Target, a bacterial transcription activator effector binding domain-containing protein: MKRTIGYNQTLQFEHVISRYYITNSEETGQCFEDAMKTIFDAGYSLAENFFYSTNSDIRDEEELLIQVFLPVNEQNQDNLPEDYRFQTYFQVNNLLATRVKGDSSNGFSEALGDLLGYVVETELEVTSPIFYCPEVVNEVVYTDLMIGVKPTSE

Starting minibinder, 67 residues: SFFEDMTEEEIREKAEEVSELFKGKIPVEIVMEAIRFLIENGQLKNGEKIADITLLIYLKAIYKQYQ

A model of the two together, with the target as the first chain:
């Protein structure tokens, strides 16, 4: 089965709140619940769909370092706890992307394999963590897996 | 791990937690219906710890206003 891979994709947001978590593959949703509660209690509202990145070896399902990203409408950010970061400009360019229906671990593994196979086949270098960007289309949840790339020098 | 189907009480307990996250703006009954819908459509595994990201994104799409 051949999966469509998009390229030259961009993640861009004006205001993004983020936080790192050490978690496992089954509890990433609870990290979002914690982050959403914190920012809602601080008076923020979500502007766009939230997303996350994996910043550690994803094969270690019991100990994942992730970064949760919550795009928000508000720009005054004096009330965030110390563990939270506010970025007034967030942009990642040159992303390869592919789409998975749902969020099964097999689906993510297959999609990531396809992305990394494309990277090797086309002699690209990875320049970012893997981003996971959920979206609802016609009542079905999809997740776009995205990874930043550049041509390999030489 | 091996899992069993969620009971109605387990679905309600999760739905109460998520409804509270949205400050009660999404009624518990609506969250329960969303959970059942997503399980039935294969978007959430019944009897596994619910992938909260899928549920949360689905609810956000249905109800734009969070506080």
């Amino acid at each position: 089965m051949k999966r469509t891979i998009g390229y030259n994709q961009t993640l861009q947001f004006e205001h993004v709140i983020s936080r790192y978590y050490i978690t496992n593959s089954e509890e990433t949703g609870q990290c979002f619940e914690d982050a959403m509660k914190t920012i809602f209690d601080a008076g923020y509202s979500l502007a766009e769909n939230f997303f996350y990145s994996t910043n550690s070896d994803i094969r270690d399902e019991e100990e994942l370092l992730i970064q949760v990203f919550l795009p928000v409408n508000e720009q005054n950010q004096d009330n965030l706890p110390e563990d939270y970061r506010f970025q007034t400009y967030f942009q990642v360019n040159n992303l390869l992307a592919t789409r998975v229906k749902g969020d099964s671990s097999n689906g993510f593994s297959e999609a990531l394999g396809d992305l990394l196979g494309y990277v090797v086949e086309t002699e690209l270098e990875v320049t970012s963590p893997i981003f996971y960007c959920p979206e609802v289309v016609n009542e079905v949840v999809y997740t776009d897996l995205m990874i930043g790339v550049k041509p390999t020098s030489e | 791990s091996f899992f069993e189907d969620m009971t109605e009480e387990e679905i309600r307990e999760k739905a109460e937690e998520v409804s509270e996250l949205f400050k009660g703006k999404i009624p518990v009954e609506i969250v329960m219906e969303a959970i059942r819908f997503l399980i039935e459509n294969g978007q959430l595994k019944n009897g596994e710890k619910i992938a909260d990201i899928t549920l949360l994104i689905y609810l956000k799409a249905i109800y734009k206003q969070y506080q």

The site on the target combines nonpolar side chains, including Phe32, Met36, Phe50, Pro134, Val136 and Val141, with acidic ones such as Glu33, Asp103 and Glu139. The binder lays helix 3 across this surface, supported by helix 1 and loop residues. Every structure and outcome here comes from computation, not measurement. Each step mutates the incumbent, the best binder so far, and is judged against it.

## Step 1: I57N

Is I57N predicted to be enhancing, neutral or detrimental for affinity? Detrimental. Ile57, in binder helix 3, rests against target Asn49, Phe50, Pro134 and Glu135. The variant cannot be placed confidently, perhaps because a polar amide suits the phenylalanine and proline poorly. The starting design remains the incumbent.

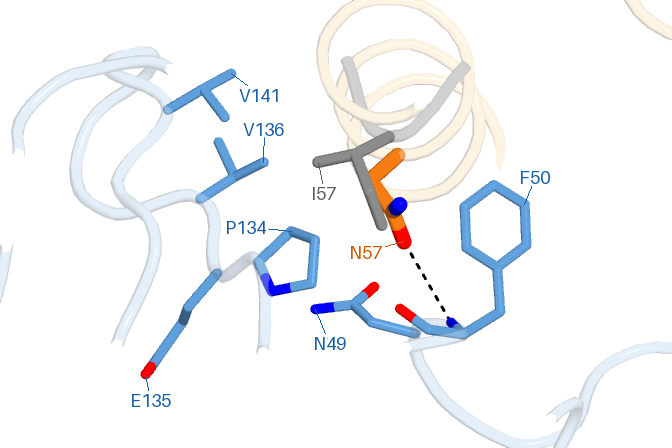
I57N, with the old side chain gray, the new one orange, and target residues including Phe50 and Pro134 blue. Only one of the repeated predictions is pictured each time, with dashes for its possible hydrogen bonds; a bond that most other predictions lack is treated as absent in the text.

## Step 2: L56M/I57W

Does L56M/I57W do anything to predicted binding? Yes, it weakens it. Binder Leu56 and Ile57 both touch target Phe50, and no reliable complex emerges once they are replaced. Tryptophan may be too bulky here, though its effect cannot be separated from methionine's.

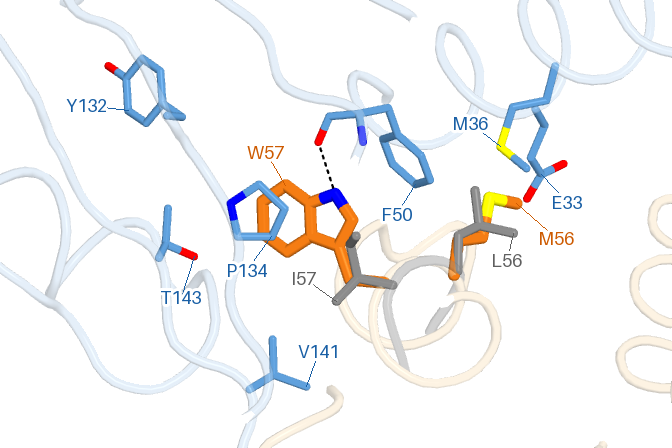
L56M/I57W beside target Met36, Phe50 and Pro134.

## Step 3: Q43W/K60L

Should I prioritize Q43W/K60L when choosing binders to make? No, predicted binding falls. The binder's loop residue Gln43 hydrogen-bonds to the backbone of target Val141, and its Lys60 to target Asn49. Neither replacement is likely to reproduce those bonds, but the variant's placement is too uncertain to tell.

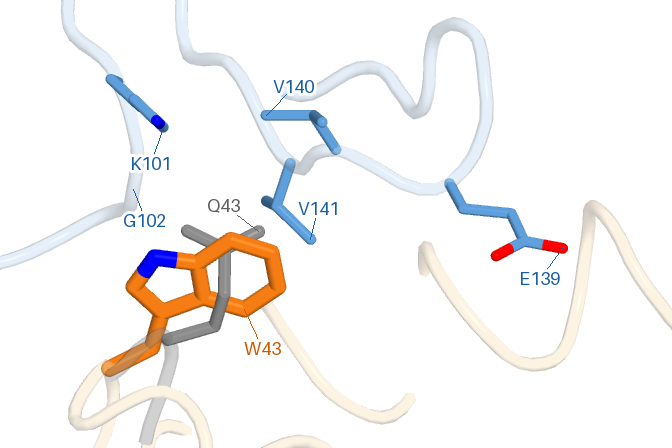
Q43W near target Glu139, Val140 and Val141.

## Step 4: L21M/F22Y/I57L

Is L21M/F22Y/I57L a gain-of-affinity combination? No, it reduces modelled affinity. Leu21 and Phe22 in binder helix 1 cover target Met36, while binder Ile57 meets target Phe50. The mutations look conservative, yet together they leave no dependable binding mode, so the cause stays unresolved.

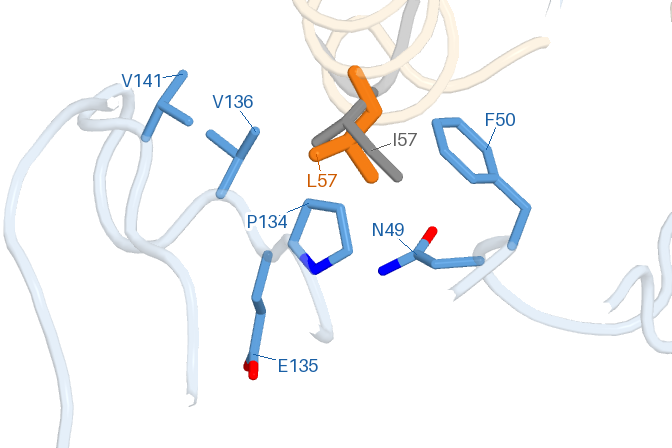
I57L among target Asn49, Phe50 and Pro134.

## Step 5: A51R/L56I/Y66F

How should the effect of A51R/L56I/Y66F on affinity be classified? As detrimental, in the prediction. On the binder, Ala51 only grazes target Asp103, Leu56 leans on target Phe50, and Tyr66 has no lasting partner. The variant has no convincing fit, and no single mutation can be blamed.

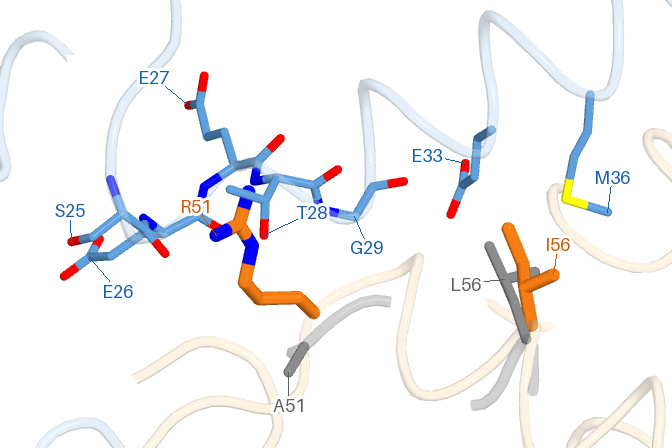
A51R/L56I laid onto the earlier design's pose, near target Glu26, Gly29 and Glu33.

## Step 6: E17N/I53W/I57F

Does E17N/I53W/I57F change binding at all? Yes, it is predicted to weaken it. Binder Glu17 lies near the like-charged target Glu33, so neutralizing it might help. However, binder Ile53 and Ile57 both already meet target Pro134, where two aromatic replacements could be crowded. No trustworthy arrangement is found.

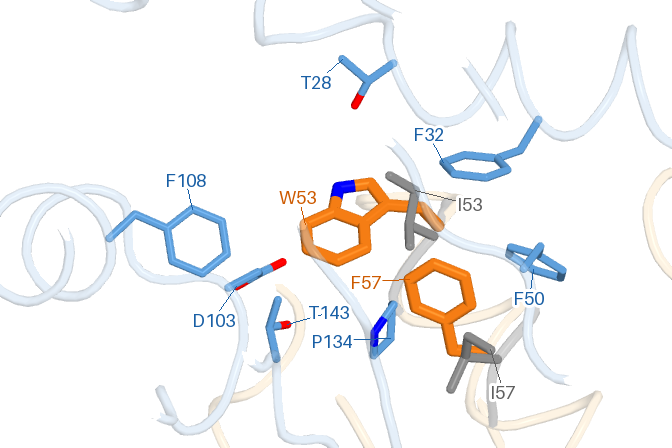
I53W/I57F with target Phe32, Phe50 and Pro134.

## Step 7: K60F/A61K

Does K60F/A61K deserve priority? Yes, predicted binding rises greatly. In binder helix 3, Phe60 gives up lysine's hydrogen bond to target Asn49 and lies against Leu46, Glu48 and Asn49 of the target. Binder Lys61 keeps alanine's contact with target Val136 and adds a salt bridge to target Glu139, and binder Tyr58 now engages both residues too. Aromatic packing and charge pairing may each contribute. Both mutations enter the incumbent.

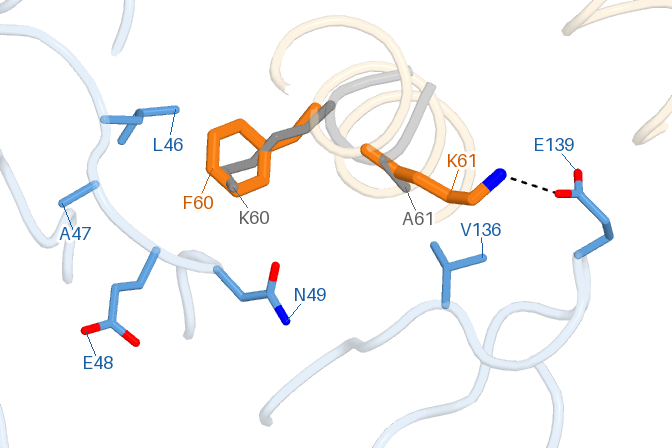
K60F/A61K against target Leu46, Asn49, Val136 and Glu139.

## Step 8: D52L/I53H

Does D52L/I53H bring a gain in affinity? No, computed affinity drops sharply. Binder Asp52 sits near the like charge of target Asp103, while binder Ile53 nestles against target Thr28, Phe32, Tyr52 and Pro134. Histidine's rigid polar ring may fit badly, but without a credible complex either mutation could be responsible.

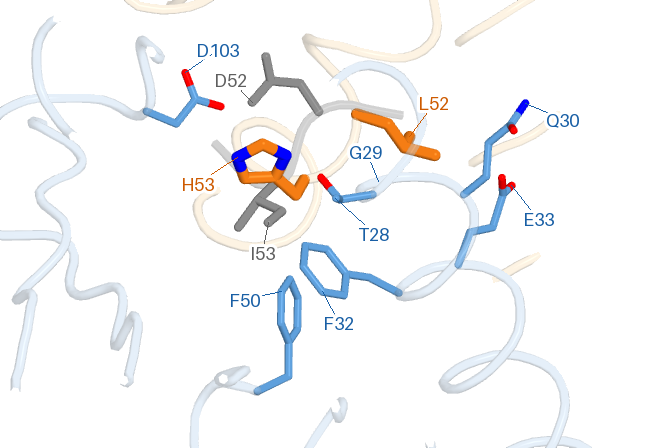
D52L/I53H near target Thr28, Phe32 and Asp103.

## Step 9: Q43Y

Is the expected effect of Q43Y enhancing, neutral or detrimental? Strongly detrimental. Binder Tyr43 touches target Gly102, Val140 and Val141 but lacks glutamine's hydrogen bond to the Val141 backbone. Binder Phe37 and Tyr58 also lose packing against target Glu139. This lone mutation suggests that the amide anchors the loop in a way a ring cannot.

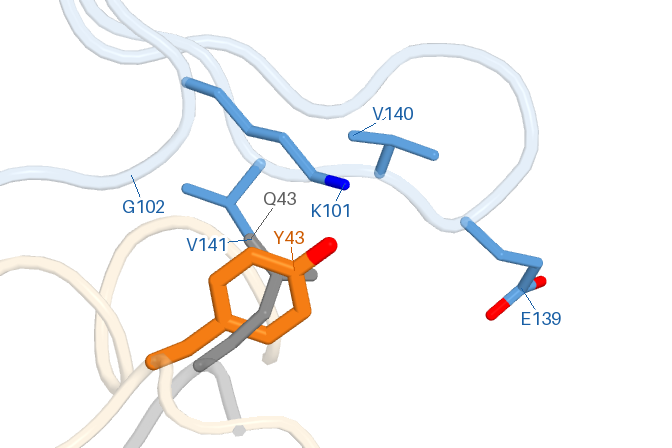
Q43Y beside target Gly102, Val140 and Val141.

## Step 10: I53K

Does I53K do anything to predicted binding? Yes, it strengthens it. Binder Lys53 gives up isoleucine's contacts with target Tyr52 and Pro134 but keeps Phe32, hydrogen-bonds to Thr28 and reaches Gly29 and Asp103. Its hydrocarbon stem plausibly preserves some packing while its positive tip suits the acidic surroundings. I53K joins the incumbent.

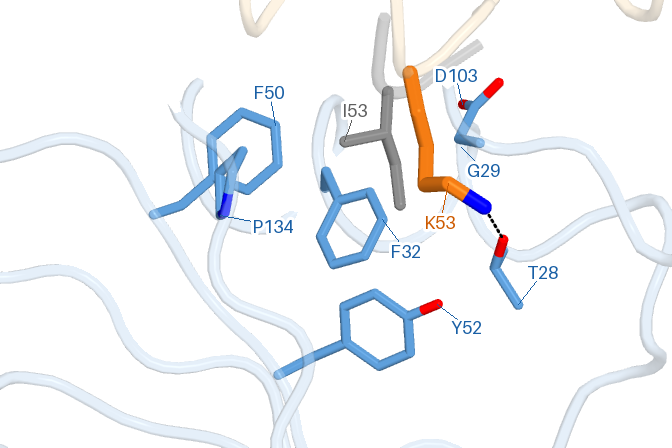
I53K among target Thr28, Phe32 and Asp103.

## Step 11: L56Q

Should I prioritize L56Q? No, modelled binding falls steeply. In the incumbent, Leu56 spans target Glu33, Met36 and Phe50, whereas glutamine retains only Met36. Binder Phe22 also parts from target Met36, and binder Tyr63 from target Leu46. A polar amide seems a poor match for this largely greasy patch.

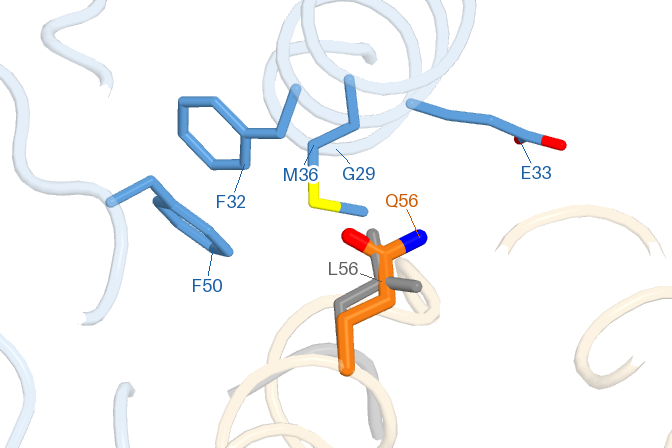
L56Q facing target Glu33, Met36 and Phe50.

## Step 12: Y58I/F60I

Is Y58I/F60I a gain-of-affinity pair? No, it greatly reduces predicted affinity. Binder Ile58 keeps tyrosine's neighbors but cannot hydrogen-bond to target Glu139. Binder Ile60 exchanges target Ala47 and Glu48 for Met36 and Phe50. The binder shifts and its Gln43 loses the bond to target Val141, suggesting that the smaller, branched side chains seat helix 3 differently.

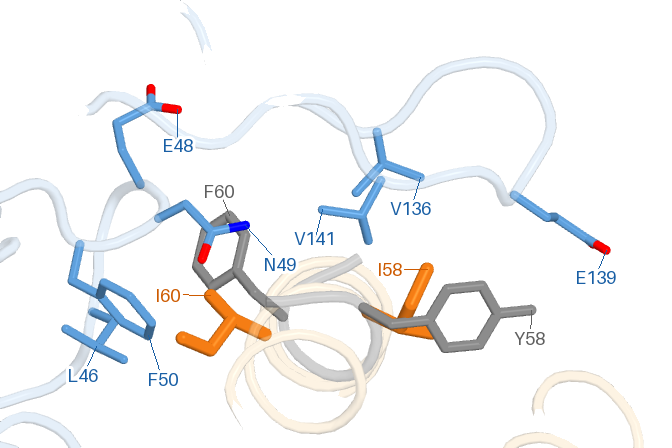
Y58I/F60I with target Leu46, Phe50 and Glu139.

## Step 13: Q43E/Y58F

Is Q43E/Y58F enhancing, neutral or detrimental for computed affinity? Highly detrimental. Binder Gln43 bonds to the backbone of target Glu139 and Val141, while glutamate, lacking the amide donor, only brushes that region. Binder Phe58 lacks the hydroxyl that bonds to target Glu139, and binder Lys61 loses its salt bridge. Both mutations probably erode the same polar network.

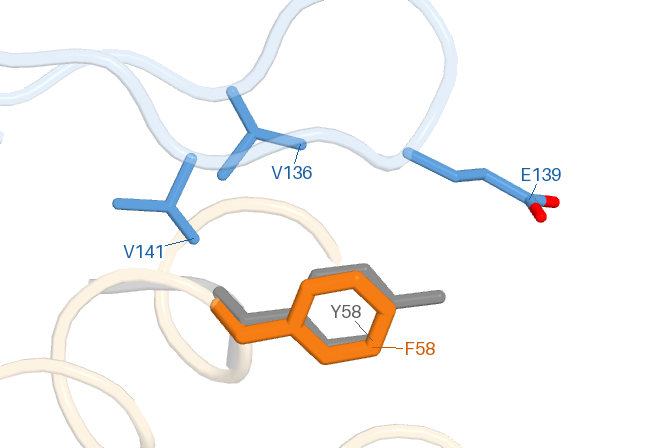
Y58F beside target Val136, Glu139 and Val141.

## Step 14: I57F/Y58F/K61A

Does I57F/Y58F/K61A affect binding? Yes, it is predicted to weaken it severely. All three helix 3 positions keep their packing partners. However, binder residue 57 loses its backbone hydrogen bond to target Asn49, and residues 58 and 61 lose their hydrogen bond and salt bridge to target Glu139. Packing alone appears not to compensate.

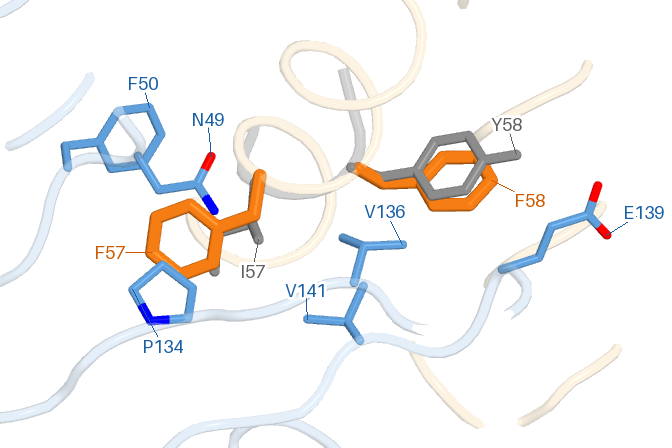
I57F/Y58F near target Asn49, Phe50 and Glu139.

## Step 15: L21I/Y58I

Should L21I/Y58I be among the first variants made? No, expected binding falls a long way. Binder Leu21 lies along target Glu33, Met36 and Lys37, and binder Tyr58 bonds to target Glu139. The mutations alter branching at one position and remove the ring and hydroxyl at the other. Their contacts are unknown, since the variant cannot be positioned reliably.

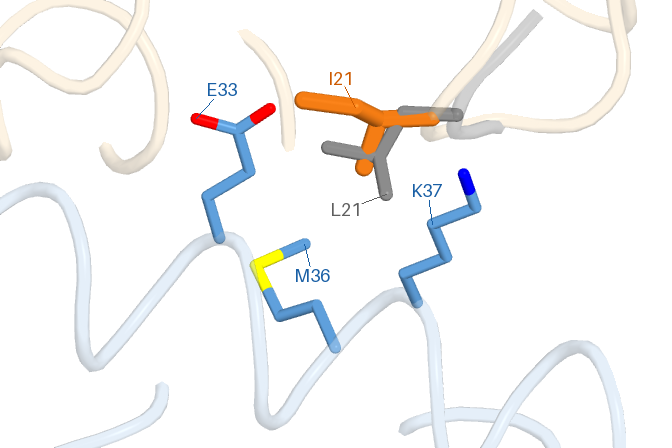
L21I against target Glu33, Met36 and Lys37.

## Step 16: Q43N/T54F/F60T

Does Q43N/T54F/F60T improve affinity? No, predicted affinity is much lower. In the binder, Asn43 shortens the amide's reach toward the target backbone, Phe54 removes threonine's means of bonding to target Asp103, and Thr60 removes the ring beside target Leu46. Any of these might explain why no clear binding mode remains.

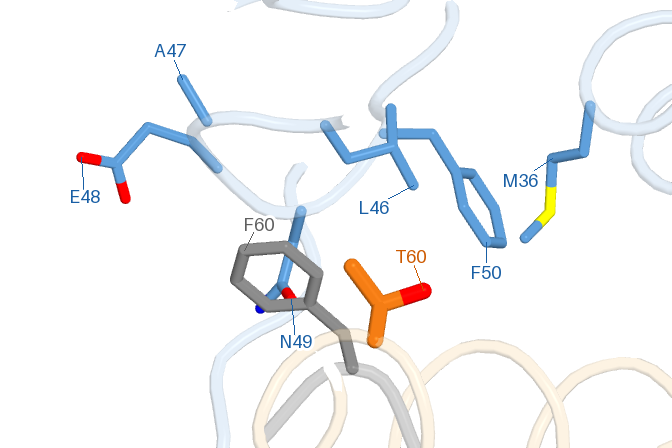
F60T near target Leu46, Glu48 and Asn49.

## Step 17: K61R/Y63F

Is K61R/Y63F enhancing, neutral or detrimental? Very detrimental to modelled affinity. Binder Arg61 preserves lysine's contact with target Val136 and salt bridge to Glu139. Binder Phe63 loses tyrosine's packing against target Leu46 and the hydrogen bond to its backbone. That implicates the missing hydroxyl, although contacts change elsewhere and arginine may share the cost.

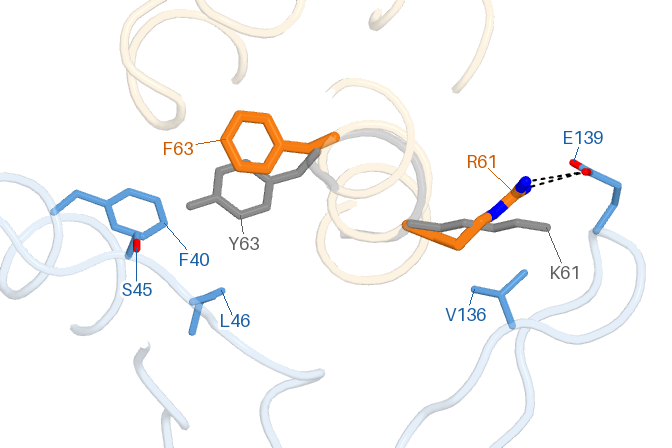
K61R/Y63F with target Leu46, Val136 and Glu139.

## Step 18: E48D/D52K/K53I

Does E48D/D52K/K53I do anything to predicted binding? Yes, it strengthens it. Binder Glu48 and Asp52 have no stable target partners. After mutation, the loop's Asp48 meets target Gly102, Asp103 and Ser104, bonding to the Asp103 backbone, and helix 3's Lys52 forms a salt bridge with target Glu33. Binder Ile53 trades lysine's bond to target Thr28 for renewed packing against target Tyr52 and Pro134, and binder Lys49 gains a salt bridge to target Glu61.

These gains apparently outweigh losses such as binder Tyr63's hydrogen bond. All three mutations are carried forward, which does not show that isoleucine alone beats lysine at position 53.

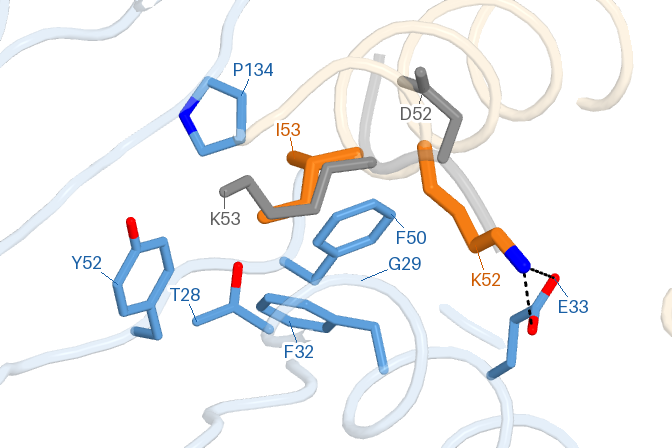
D52K/K53I among target Phe32, Glu33, Tyr52 and Pro134.

## Step 19: G47S/K61Y

Should I prioritize G47S/K61Y? No, predicted binding falls. Binder loop position 47 only skims the target as either glycine or serine. Binder Tyr61 still touches target Val136 but replaces the salt bridge to target Glu139 with a hydrogen bond, and some packing fades elsewhere. Losing the charge pair is a plausible cause, though the serine may also matter.

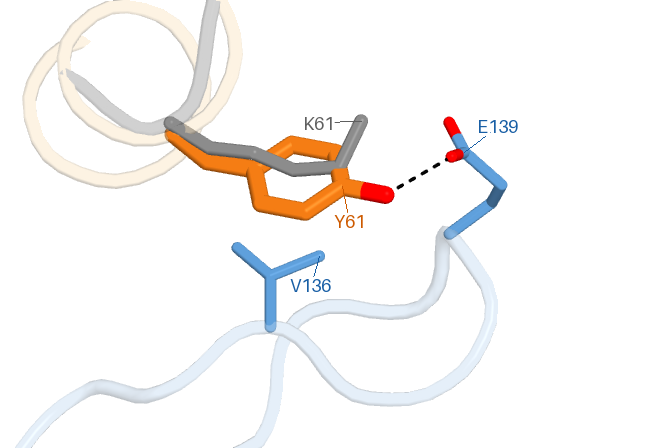
K61Y beside target Val136 and Glu139.

## The overall best

Which design ranks highest? The incumbent from step 18, which differs from the start by E48D/D52K/K60F/A61K. It has a confidently modelled interface and is predicted to bind far better than the starting design.

Its sequence: SFFEDMTEEEIREKAEEVSELFKGKIPVEIVMEAIRFLIENGQLKNGDKIAKITLLIYLFKIYKQYQ

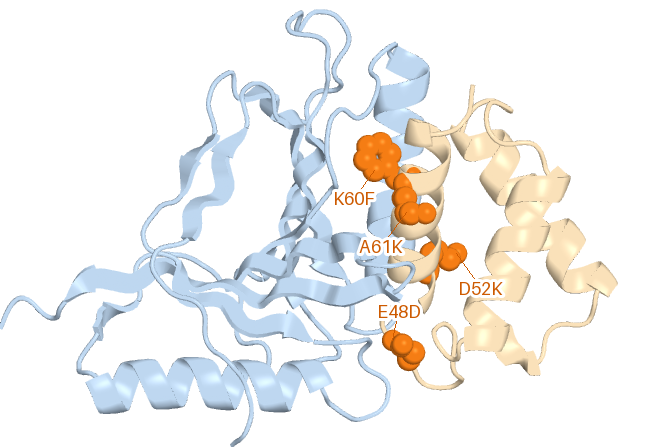
The whole final complex, with the target pale blue, the binder pale orange, and side chains that differ from the start as orange spheres.

What does this target want from a binder? The predictions favor a helix 3 with a nonpolar center: binder Ile53, Leu56 and Ile57 over target Phe32, Phe50 and Pro134, and binder Phe60 beside target Leu46. Position 53 also does well as lysine. From helix 1, Leu21 and Phe22 cover target Met36.

Around that center, they favor well-placed polar groups. Binder Gln43 bonds to the target backbone, binder Tyr58 and Lys61 share target Glu139, and binder Asp48 reaches the backbone of target Asp103. Binder Lys23, Lys49 and Lys52 pair with target Asp41, Glu61 and Glu33, respectively.

The clearest things to avoid are the amides tried at binder positions 56 and 57 and tyrosine at 43, each unfavorable by itself. The predictions also disfavor aromatic rings at 57 and replacing Tyr58, Phe60, Lys61 or Tyr63, though that evidence comes only from combined mutations.